Interviewer: A tyrosine on one of the target's helices sits in the middle of this site, ringed by binder residues. The target is a HypC/HybG/HupF family hydrogenase formation chaperone from a Candidatus Bathyarchaeota archaeon, and the binder is a nanobody, numbered straight along its chain.

The target sequence is MCWGVPARVLKLEKFKALVDFGGGIEREVLVAVEDLKVGDYVIVHAGIAISKIDKEEALKVLEAYMDMTIQLAREDGLNEEDVKQYYRELMSEISGGINHE

The starting nanobody is QVQLVESGGGLVQAGGSLRLSCAASESIFSGYNMGWFRQAPGPEREFVATITSSGRSTYYRNSVKGRFTISRDNAKNTVYLQMNNMKPEDTAVYYCAAAPPLFPFLARFADYWGQGTQVTVSS

Here is the predicted structure of the unmutated complex.
Amino acid sequence: MCWGVPARVLKLEKFKALVDFGGGIEREVLVAVEDLKVGDYVIVHAGIAISKIDKEEALKVLEAYMDMTIQLAREDGLNEEDVKQYYRELMSEISGGINHE
Amino acid sequence: QVQLVESGGGLVQAGGSLRLSCAASESIFSGYNMGWFRQAPGPEREFVATITSSGRSTYYRNSVKGRFTISRDNAKNTVYLQMNNMKPEDTAVYYCAAAPPLFPFLARFADYWGQGTQVTVSS
Repeated sequence: MCWGVPARVLKLEKFKALVDFGGGIEREVLVAVEDLKVGDYVIVHAGIAISKIDKEEALKVLEAYMDMTIQLAREDGLNEEDVKQYYRELMSEISGGINHE
Repeated sequence: QVQLVESGGGLVQAGGSLRLSCAASESIFSGYNMGWFRQAPGPEREFVATITSSGRSTYYRNSVKGRFTISRDNAKNTVYLQMNNMKPEDTAVYYCAAAPPLFPFLARFADYWGQGTQVTVSS
């Protein structure tokens, strides 16, 4: 099973990018796409930005992972609304920038 | 090599309080959502609490909301679990875990685990 993770490009070098996954998690990844720019959205897999996507696509991917998490965690006594809130916060942070905290 | 170390477990009376600590390496602490899971007698570790790397948001298992508080101290690379008004059903081995951004709630997706610390609540 392959888990591509949406992220937003914060800084860009020739072959590397610093990307933001939300929640304060930033990681350096290798770049395997052309014409990447700061602020672009990417799918990261195994430490590599492997595709460029738009914001709407990134949000749909996060929504799909939210739905899967709710299903997998149903028996674990998790608050379903809290799971939704976590992913909404990731979506917000990745979409428009970080709220002041 | 062990990269997460829990401490603070022990025996406590019902209604009492206990504070757990988890010391992490800087690279783990800064790159993951930190959380606590627990395992009672039985096969599965259950989610207890998570705190985002930014520290802005915390999330809890329903049965511990209002009783447990997760917090972080970035200067010490340490996460805490303050457990108040403890109940016999809180008896478990408590594990600190480092989870990826996508799946902080599910034990099967945690990348790093501590050794666990026993917490026993007597009635």

How do they meet?

Designer: Every structure here, and every gain, loss or tie, is computed rather than measured. That tyrosine is the target's Tyr86. The binder's CDR3, from Pro101 to Leu106, lies against it and the surrounding hydrophobic surface. CDR1 and CDR2 make backbone hydrogen bonds to the target's Arg27 and Gly23, while the framework reaches its Asp76 to Asp82 stretch.

Interviewer: The opening step swaps the binder's Ser30 to Gly, Ser57 to Ala and Pro101 to Val. What happens?

Designer: Predicted affinity is about unchanged. Ala57 gives up a hydrogen bond to the target's Glu89, while Val101 keeps proline's contacts and adds the target's Leu90. These may offset each other. The starting design stays.

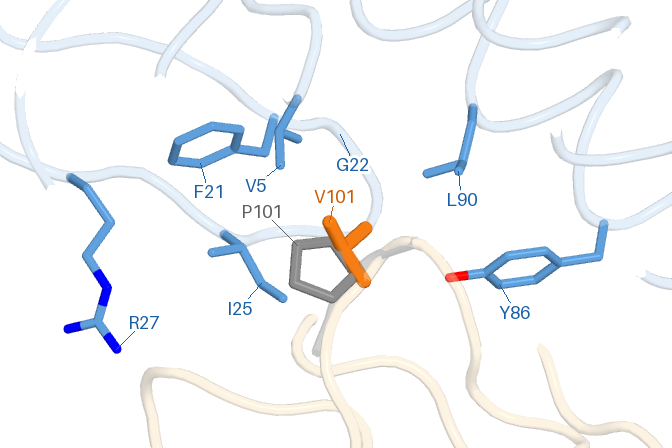
Pro101 to Val, old side chain gray and new orange, with the target's Phe21, Ile25, Tyr86 and Leu90 in blue. Here and below, any dashes link polar atoms that lie close in one sampled model; a bond that most other predictions lack is treated as absent in the text.

Interviewer: What about Tyr32 to Leu, Pro104 to Ile and Phe109 to Leu?

Designer: The calculation disfavors them. Ile104 still rests on the target's Tyr86, but Leu109 loses phenylalanine's faint contacts. The binder's Gly31 and Ser53 also lose their hydrogen bonds to the target's Arg27 and Gly23, suggesting that neighboring loops shift.

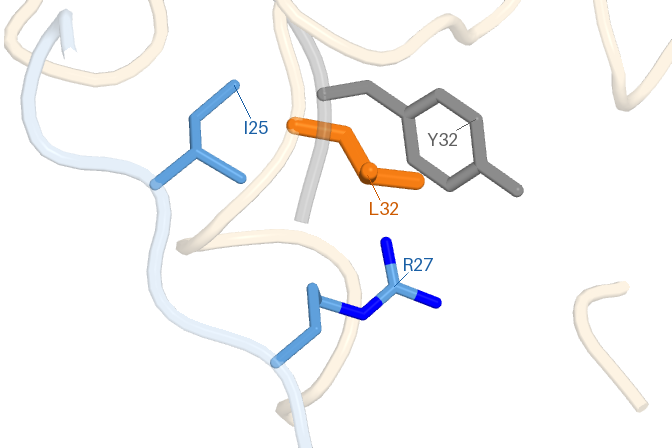
Tyr32 to Leu beside the target's Ile25 and Arg27.

Interviewer: And Ser53 to Tyr, Arg56 to Lys and Phe109 to Asp?

Designer: Predicted affinity is lower. Tyr53 lies against the target's Gly23 and Gly24, but both CDR2 backbone bonds to Gly23 disappear. The ring may be too bulky there, though Asp109 also leaves the target's Trp3 and Leu72, so the cause is uncertain.

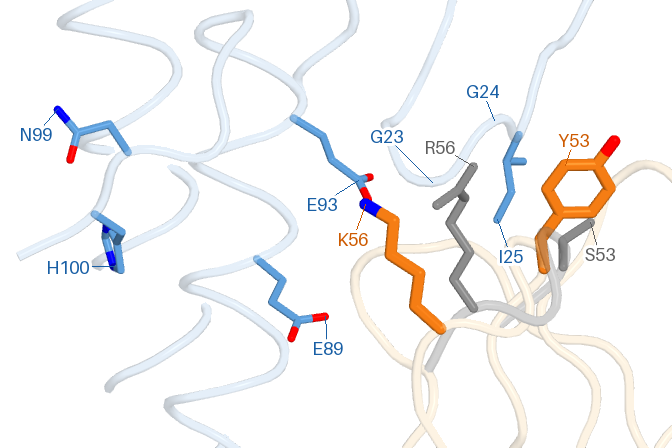
Ser53 to Tyr and Arg56 to Lys, with the target's Gly23, Gly24 and His100.

Interviewer: Suppose Tyr32 goes to Gly, Ser54 to Asp and Arg56 to Gly.

Designer: That combination is disfavored. CDR2 again loses its bonds to the target's Gly23, and Asp54 sits near the target's Glu93, another negative charge. Repulsion or the missing ring at binder position 32 could contribute.

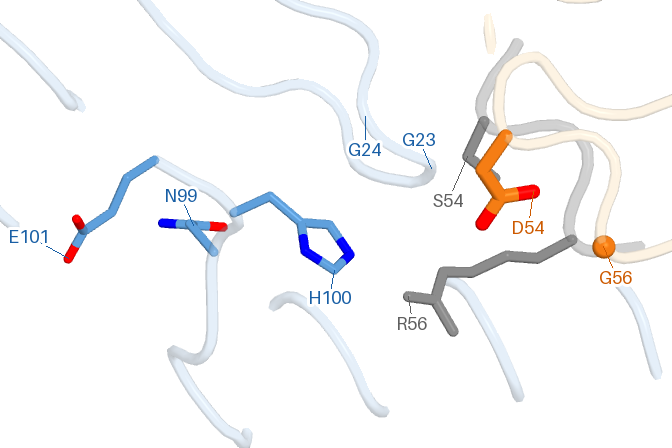
Ser54 to Asp and Arg56 to Gly near the target's Gly23, Gly24 and His100.

Interviewer: How does Gly31 to Leu fare alone?

Designer: It makes no real difference to predicted affinity. The hydrogen bond to the target's Arg27 comes from the backbone, which leucine supplies too. The swap is not kept.

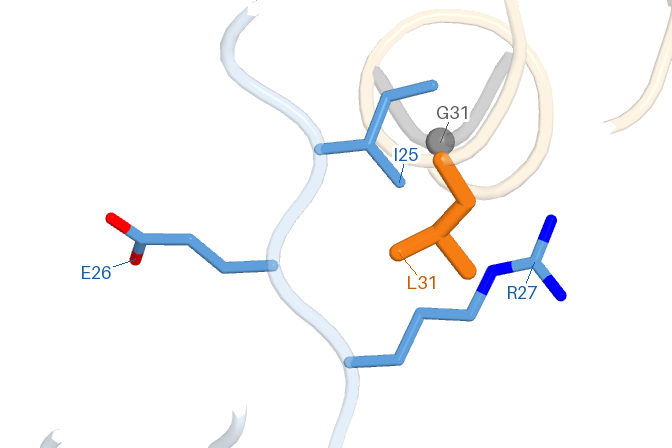
Gly31 to Leu beside the target's Ile25, Glu26 and Arg27.

Interviewer: Then Tyr32 to Asp, Ser54 to Asp and Phe103 to Tyr?

Designer: Predicted affinity comes out lower. Asp32 gains a salt bridge with the target's Arg27, and Tyr103 a hydrogen bond to its Tyr65. Yet the backbone bonds to the target's Arg27 and Gly23 go, as does position 103's contact with its Trp3. The new polar contacts apparently cannot compensate.

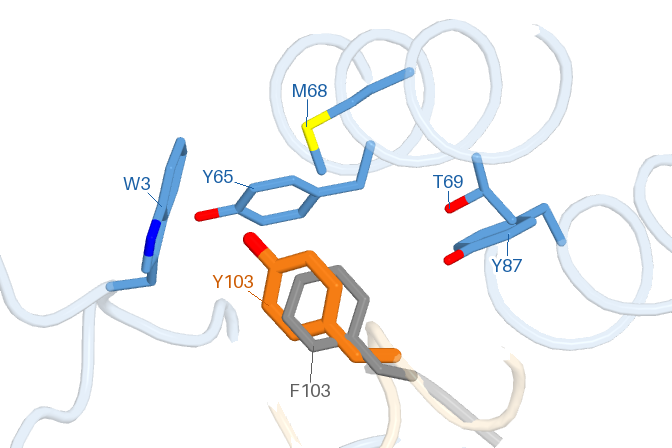
Phe103 to Tyr among the target's Trp3, Tyr65 and Met68.

Interviewer: What does Tyr32 to Pro do by itself?

Designer: It is disfavored by the calculation. The tyrosine only grazes the target, yet without it the binder's Gly31 and Ser53 lose their backbone bonds, and its Thr52 leaves the target's Tyr86. I infer that the ring supports the surrounding loops, although proline also constrains the backbone.

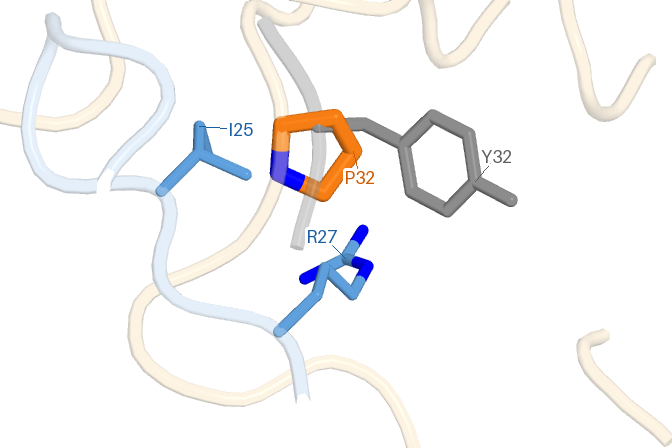
Tyr32 to Pro near the target's Ile25 and Arg27.

Interviewer: And Leu102 to Gly, in CDR3?

Designer: Predicted affinity is higher, making this the best design so far. Leucine touches the target's Tyr65 and makes a backbone hydrogen bond to its Tyr87. Glycine gives up the packing but bonds to both Tyr86 and Tyr87, taking over the Tyr86 bond from the binder's Pro101. Pro101 now reaches the target's Arg27, and Phe109 its Met68. Glycine's flexibility probably lets the loop settle better.

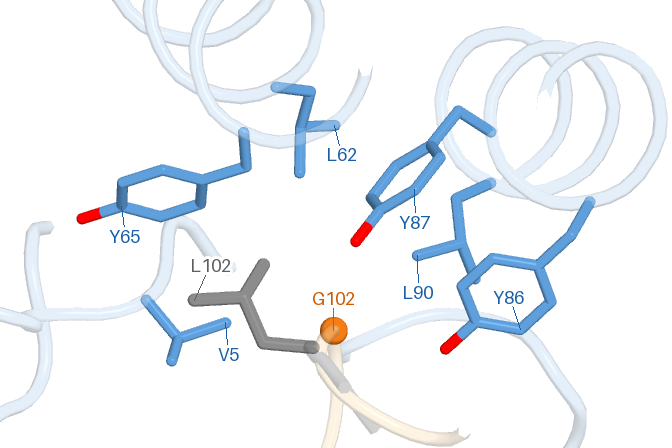
Leu102 to Gly with the target's Tyr65, Tyr86 and Tyr87.

Interviewer: From there, what about Gly31 to Ser, Ser54 to Asp and Gly102 to Leu?

Designer: The calculation disfavors the set. Ser31 and Asp54 keep their backbone bonds, though Asp54 lies near the target's like-charged Glu93. With leucine back, the Tyr86 bond returns to the binder's Pro101, which leaves the target's Arg27. That reversal plausibly contributes.

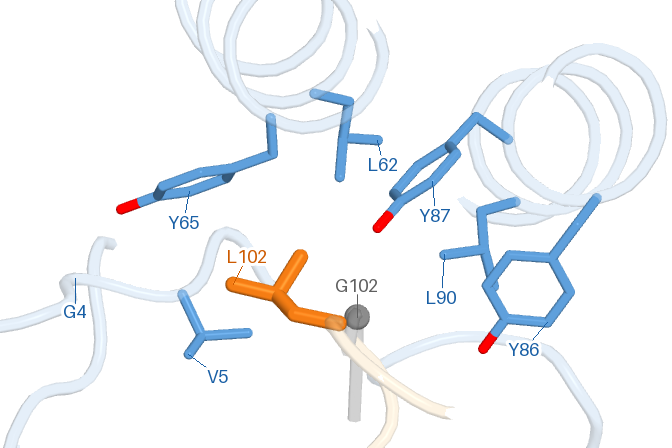
Gly102 to Leu among the target's Val5, Tyr65, Tyr86 and Tyr87.

Interviewer: And Gly31 to Leu, now with Gly102 present?

Designer: This time predicted affinity is lower. Leu31 leans on the target's Arg27 without the backbone bond, and the binder's Pro101 loses its contact with that arginine. The same swap was neutral earlier, so its effect seems to depend on the surrounding loops.

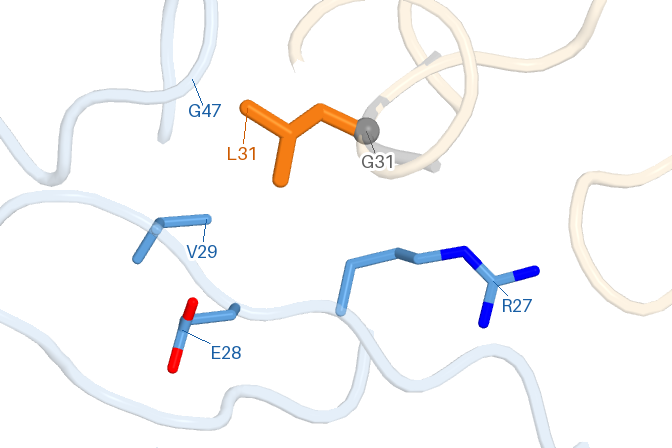
Gly31 to Leu near the target's Arg27 and Glu28, with the old binder laid onto the new pose.

Interviewer: What about Ser30 to Gln?

Designer: It is disfavored. Either side chain only brushes the target's Gly24 and Ile25. Elsewhere, Tyr59 and Pro101 lose touch with the target's Gln85 and Arg27, but the local contacts don't explain why.

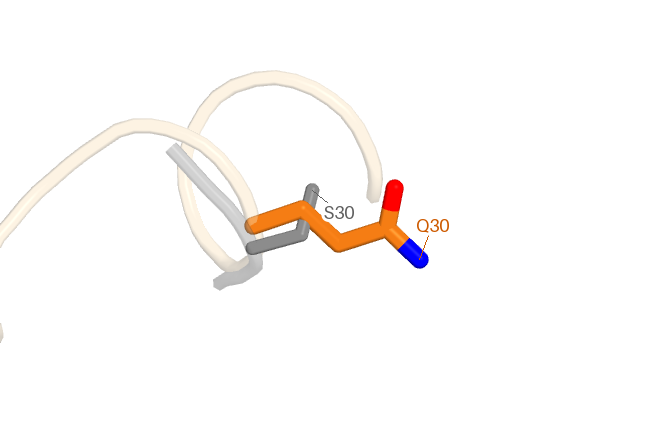
Ser30 to Gln, with no target residue close enough to draw.

Interviewer: And Thr52 to Val?

Designer: Predicted affinity holds about level. The similarly sized valine contacts the target's Tyr86 instead of its Gly23, so the hydroxyl seems dispensable. Threonine stays.

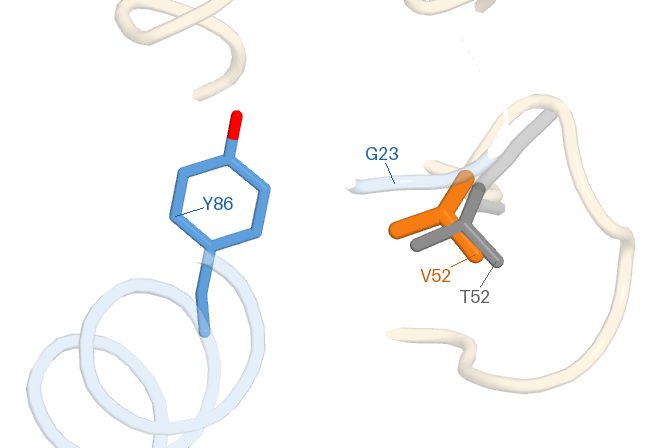
Thr52 to Val with the target's Gly23 and Tyr86.

Interviewer: How about Ser30 to Arg, Gly31 to Leu and Ala99 to Leu together?

Designer: The calculation favors them, and all three carry forward. Leu31 keeps the backbone bond to the target's Arg27, Arg30 hardly reaches the target, and Leu99 has no lasting contact with it. CDR3 even loses some packing. The contacts don't explain the gain, and no single swap can be credited.

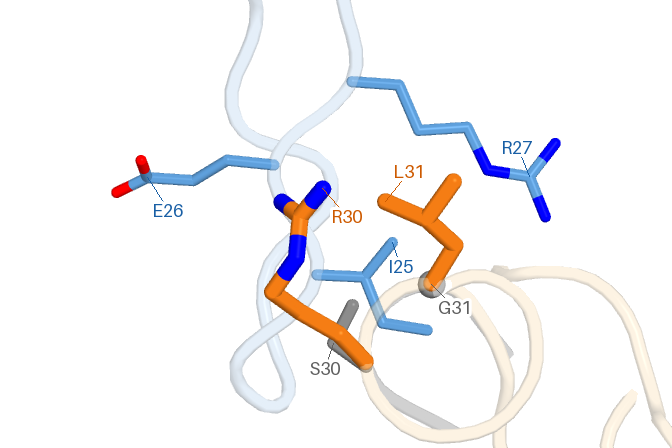
Gly31 to Leu and Ser30 to Arg, with the target's Ile25, Glu26 and Arg27.

Interviewer: On that design, what does Tyr32 to Met do?

Designer: Predicted affinity is much lower. The binder's Leu31 loses its bond to the target's Arg27, and Ser53 exchanges its Gly23 bond for one to the target's Gly24. Thr52 comes away from the target's Tyr86. Flexible methionine apparently cannot brace these loops as a ring does.

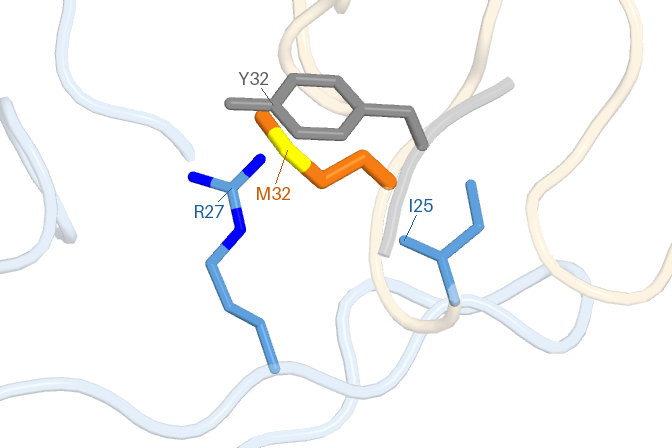
Tyr32 to Met beside the target's Ile25 and Arg27.

Interviewer: And Tyr32 to Phe, Ser53 to Gly and Ser54 to Asp?

Designer: Predicted affinity is higher, and this becomes the best design so far. Phe32 retains the ring. Gly53 sheds serine's packing, but it and Asp54 both keep backbone bonds to the target's Gly23. Asp54 also nestles against Gly23 and Gly24, and Leu31 against the target's Arg27. Asp54 appeared in three disfavored sets, so its neighbors may matter; its own contribution is never isolated.

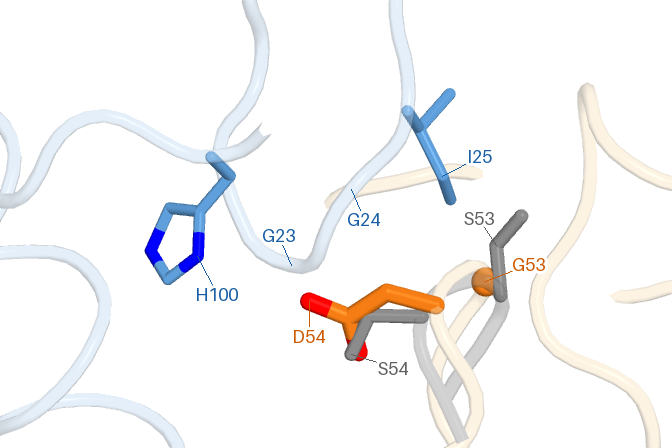
Ser53 to Gly and Ser54 to Asp near the target's Gly23, Gly24 and Ile25.

Interviewer: What of Arg56 to Gln, Pro101 to Trp and Leu106 to Ala?

Designer: They are strongly disfavored, and the model cannot place the binder reliably, so the new contacts are unknown. Tryptophan might crowd proline's place against the target's Phe21, Ile25 and Arg27. Alanine might leave a gap by its Thr69, Leu72 and Ala73, and arginine's contact with its His100 could matter too.

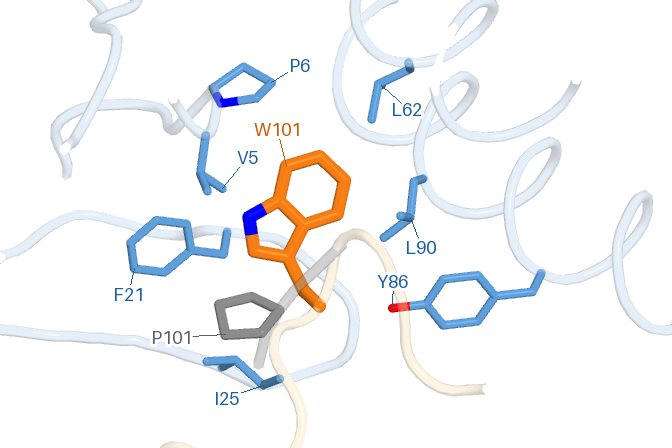
Pro101 to Trp with the target's Phe21, Ile25 and Tyr86.

Interviewer: And Pro104 to Ile alone?

Designer: The calculation has no clear preference. Both nonpolar side chains rest against the target's Tyr86, and proline stays. This suggests that the earlier loss involving Ile104 came from its companion swaps.

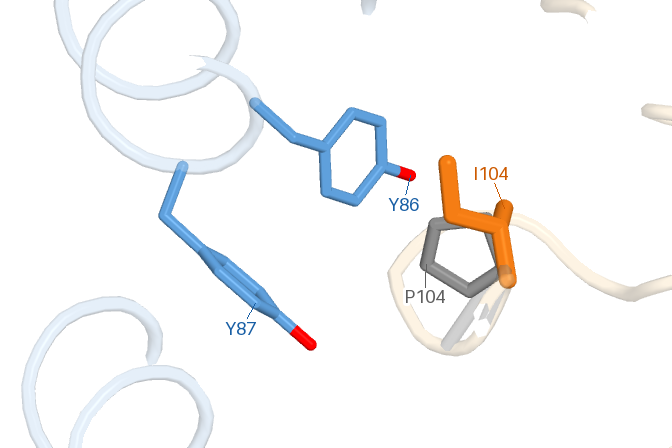
Pro104 to Ile beside the target's Tyr86 and Tyr87.

Interviewer: Which design comes out best overall?

Designer: The one carrying Arg30, Leu31, Phe32, Gly53, Asp54, Leu99 and Gly102. Its predicted affinity is far higher than the start's, and its interface is modelled with confidence.

Its sequence is QVQLVESGGGLVQAGGSLRLSCAASESIFRLFNMGWFRQAPGPEREFVATITGDGRSTYYRNSVKGRFTISRDNAKNTVYLQMNNMKPEDTAVYYCAALPPGFPFLARFADYWGQGTQVTVSS

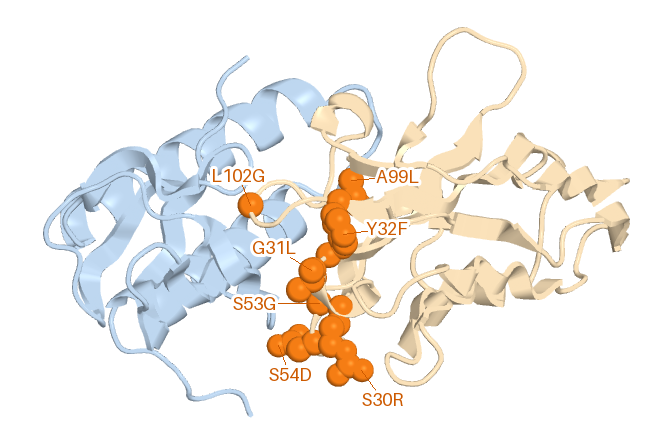
The whole final complex, target pale blue and binder pale orange, with side chains that differ from the start as orange spheres.

Interviewer: So what does this target want from a binder?

Designer: The predictions favor a hydrophobic CDR3, with Pro101, Phe103, Pro104, Phe105, Leu106 and Phe109 covering the target from Trp3 and Phe21 to Leu72 and Tyr86. At binder position 102 they prefer glycine to leucine, its backbone bonding to the target's Tyr86 and Tyr87.

They favor an aromatic ring at binder position 32, a small residue at 53, and intact backbone bonds from 31 to the target's Arg27 and from 53 and 54 to its Gly23. The binder's Tyr59, Arg61, Asn62 and Lys65 supply polar contacts to the target's Glu89, Asp76, Asn79 and Asp82, though no step varies them.

The predictions argue against removing the ring at 32, even for a salt bridge. More tentatively, since these swaps come in groups, they discourage bulky aromatics at 53 or 101 and a shortened side chain at 106.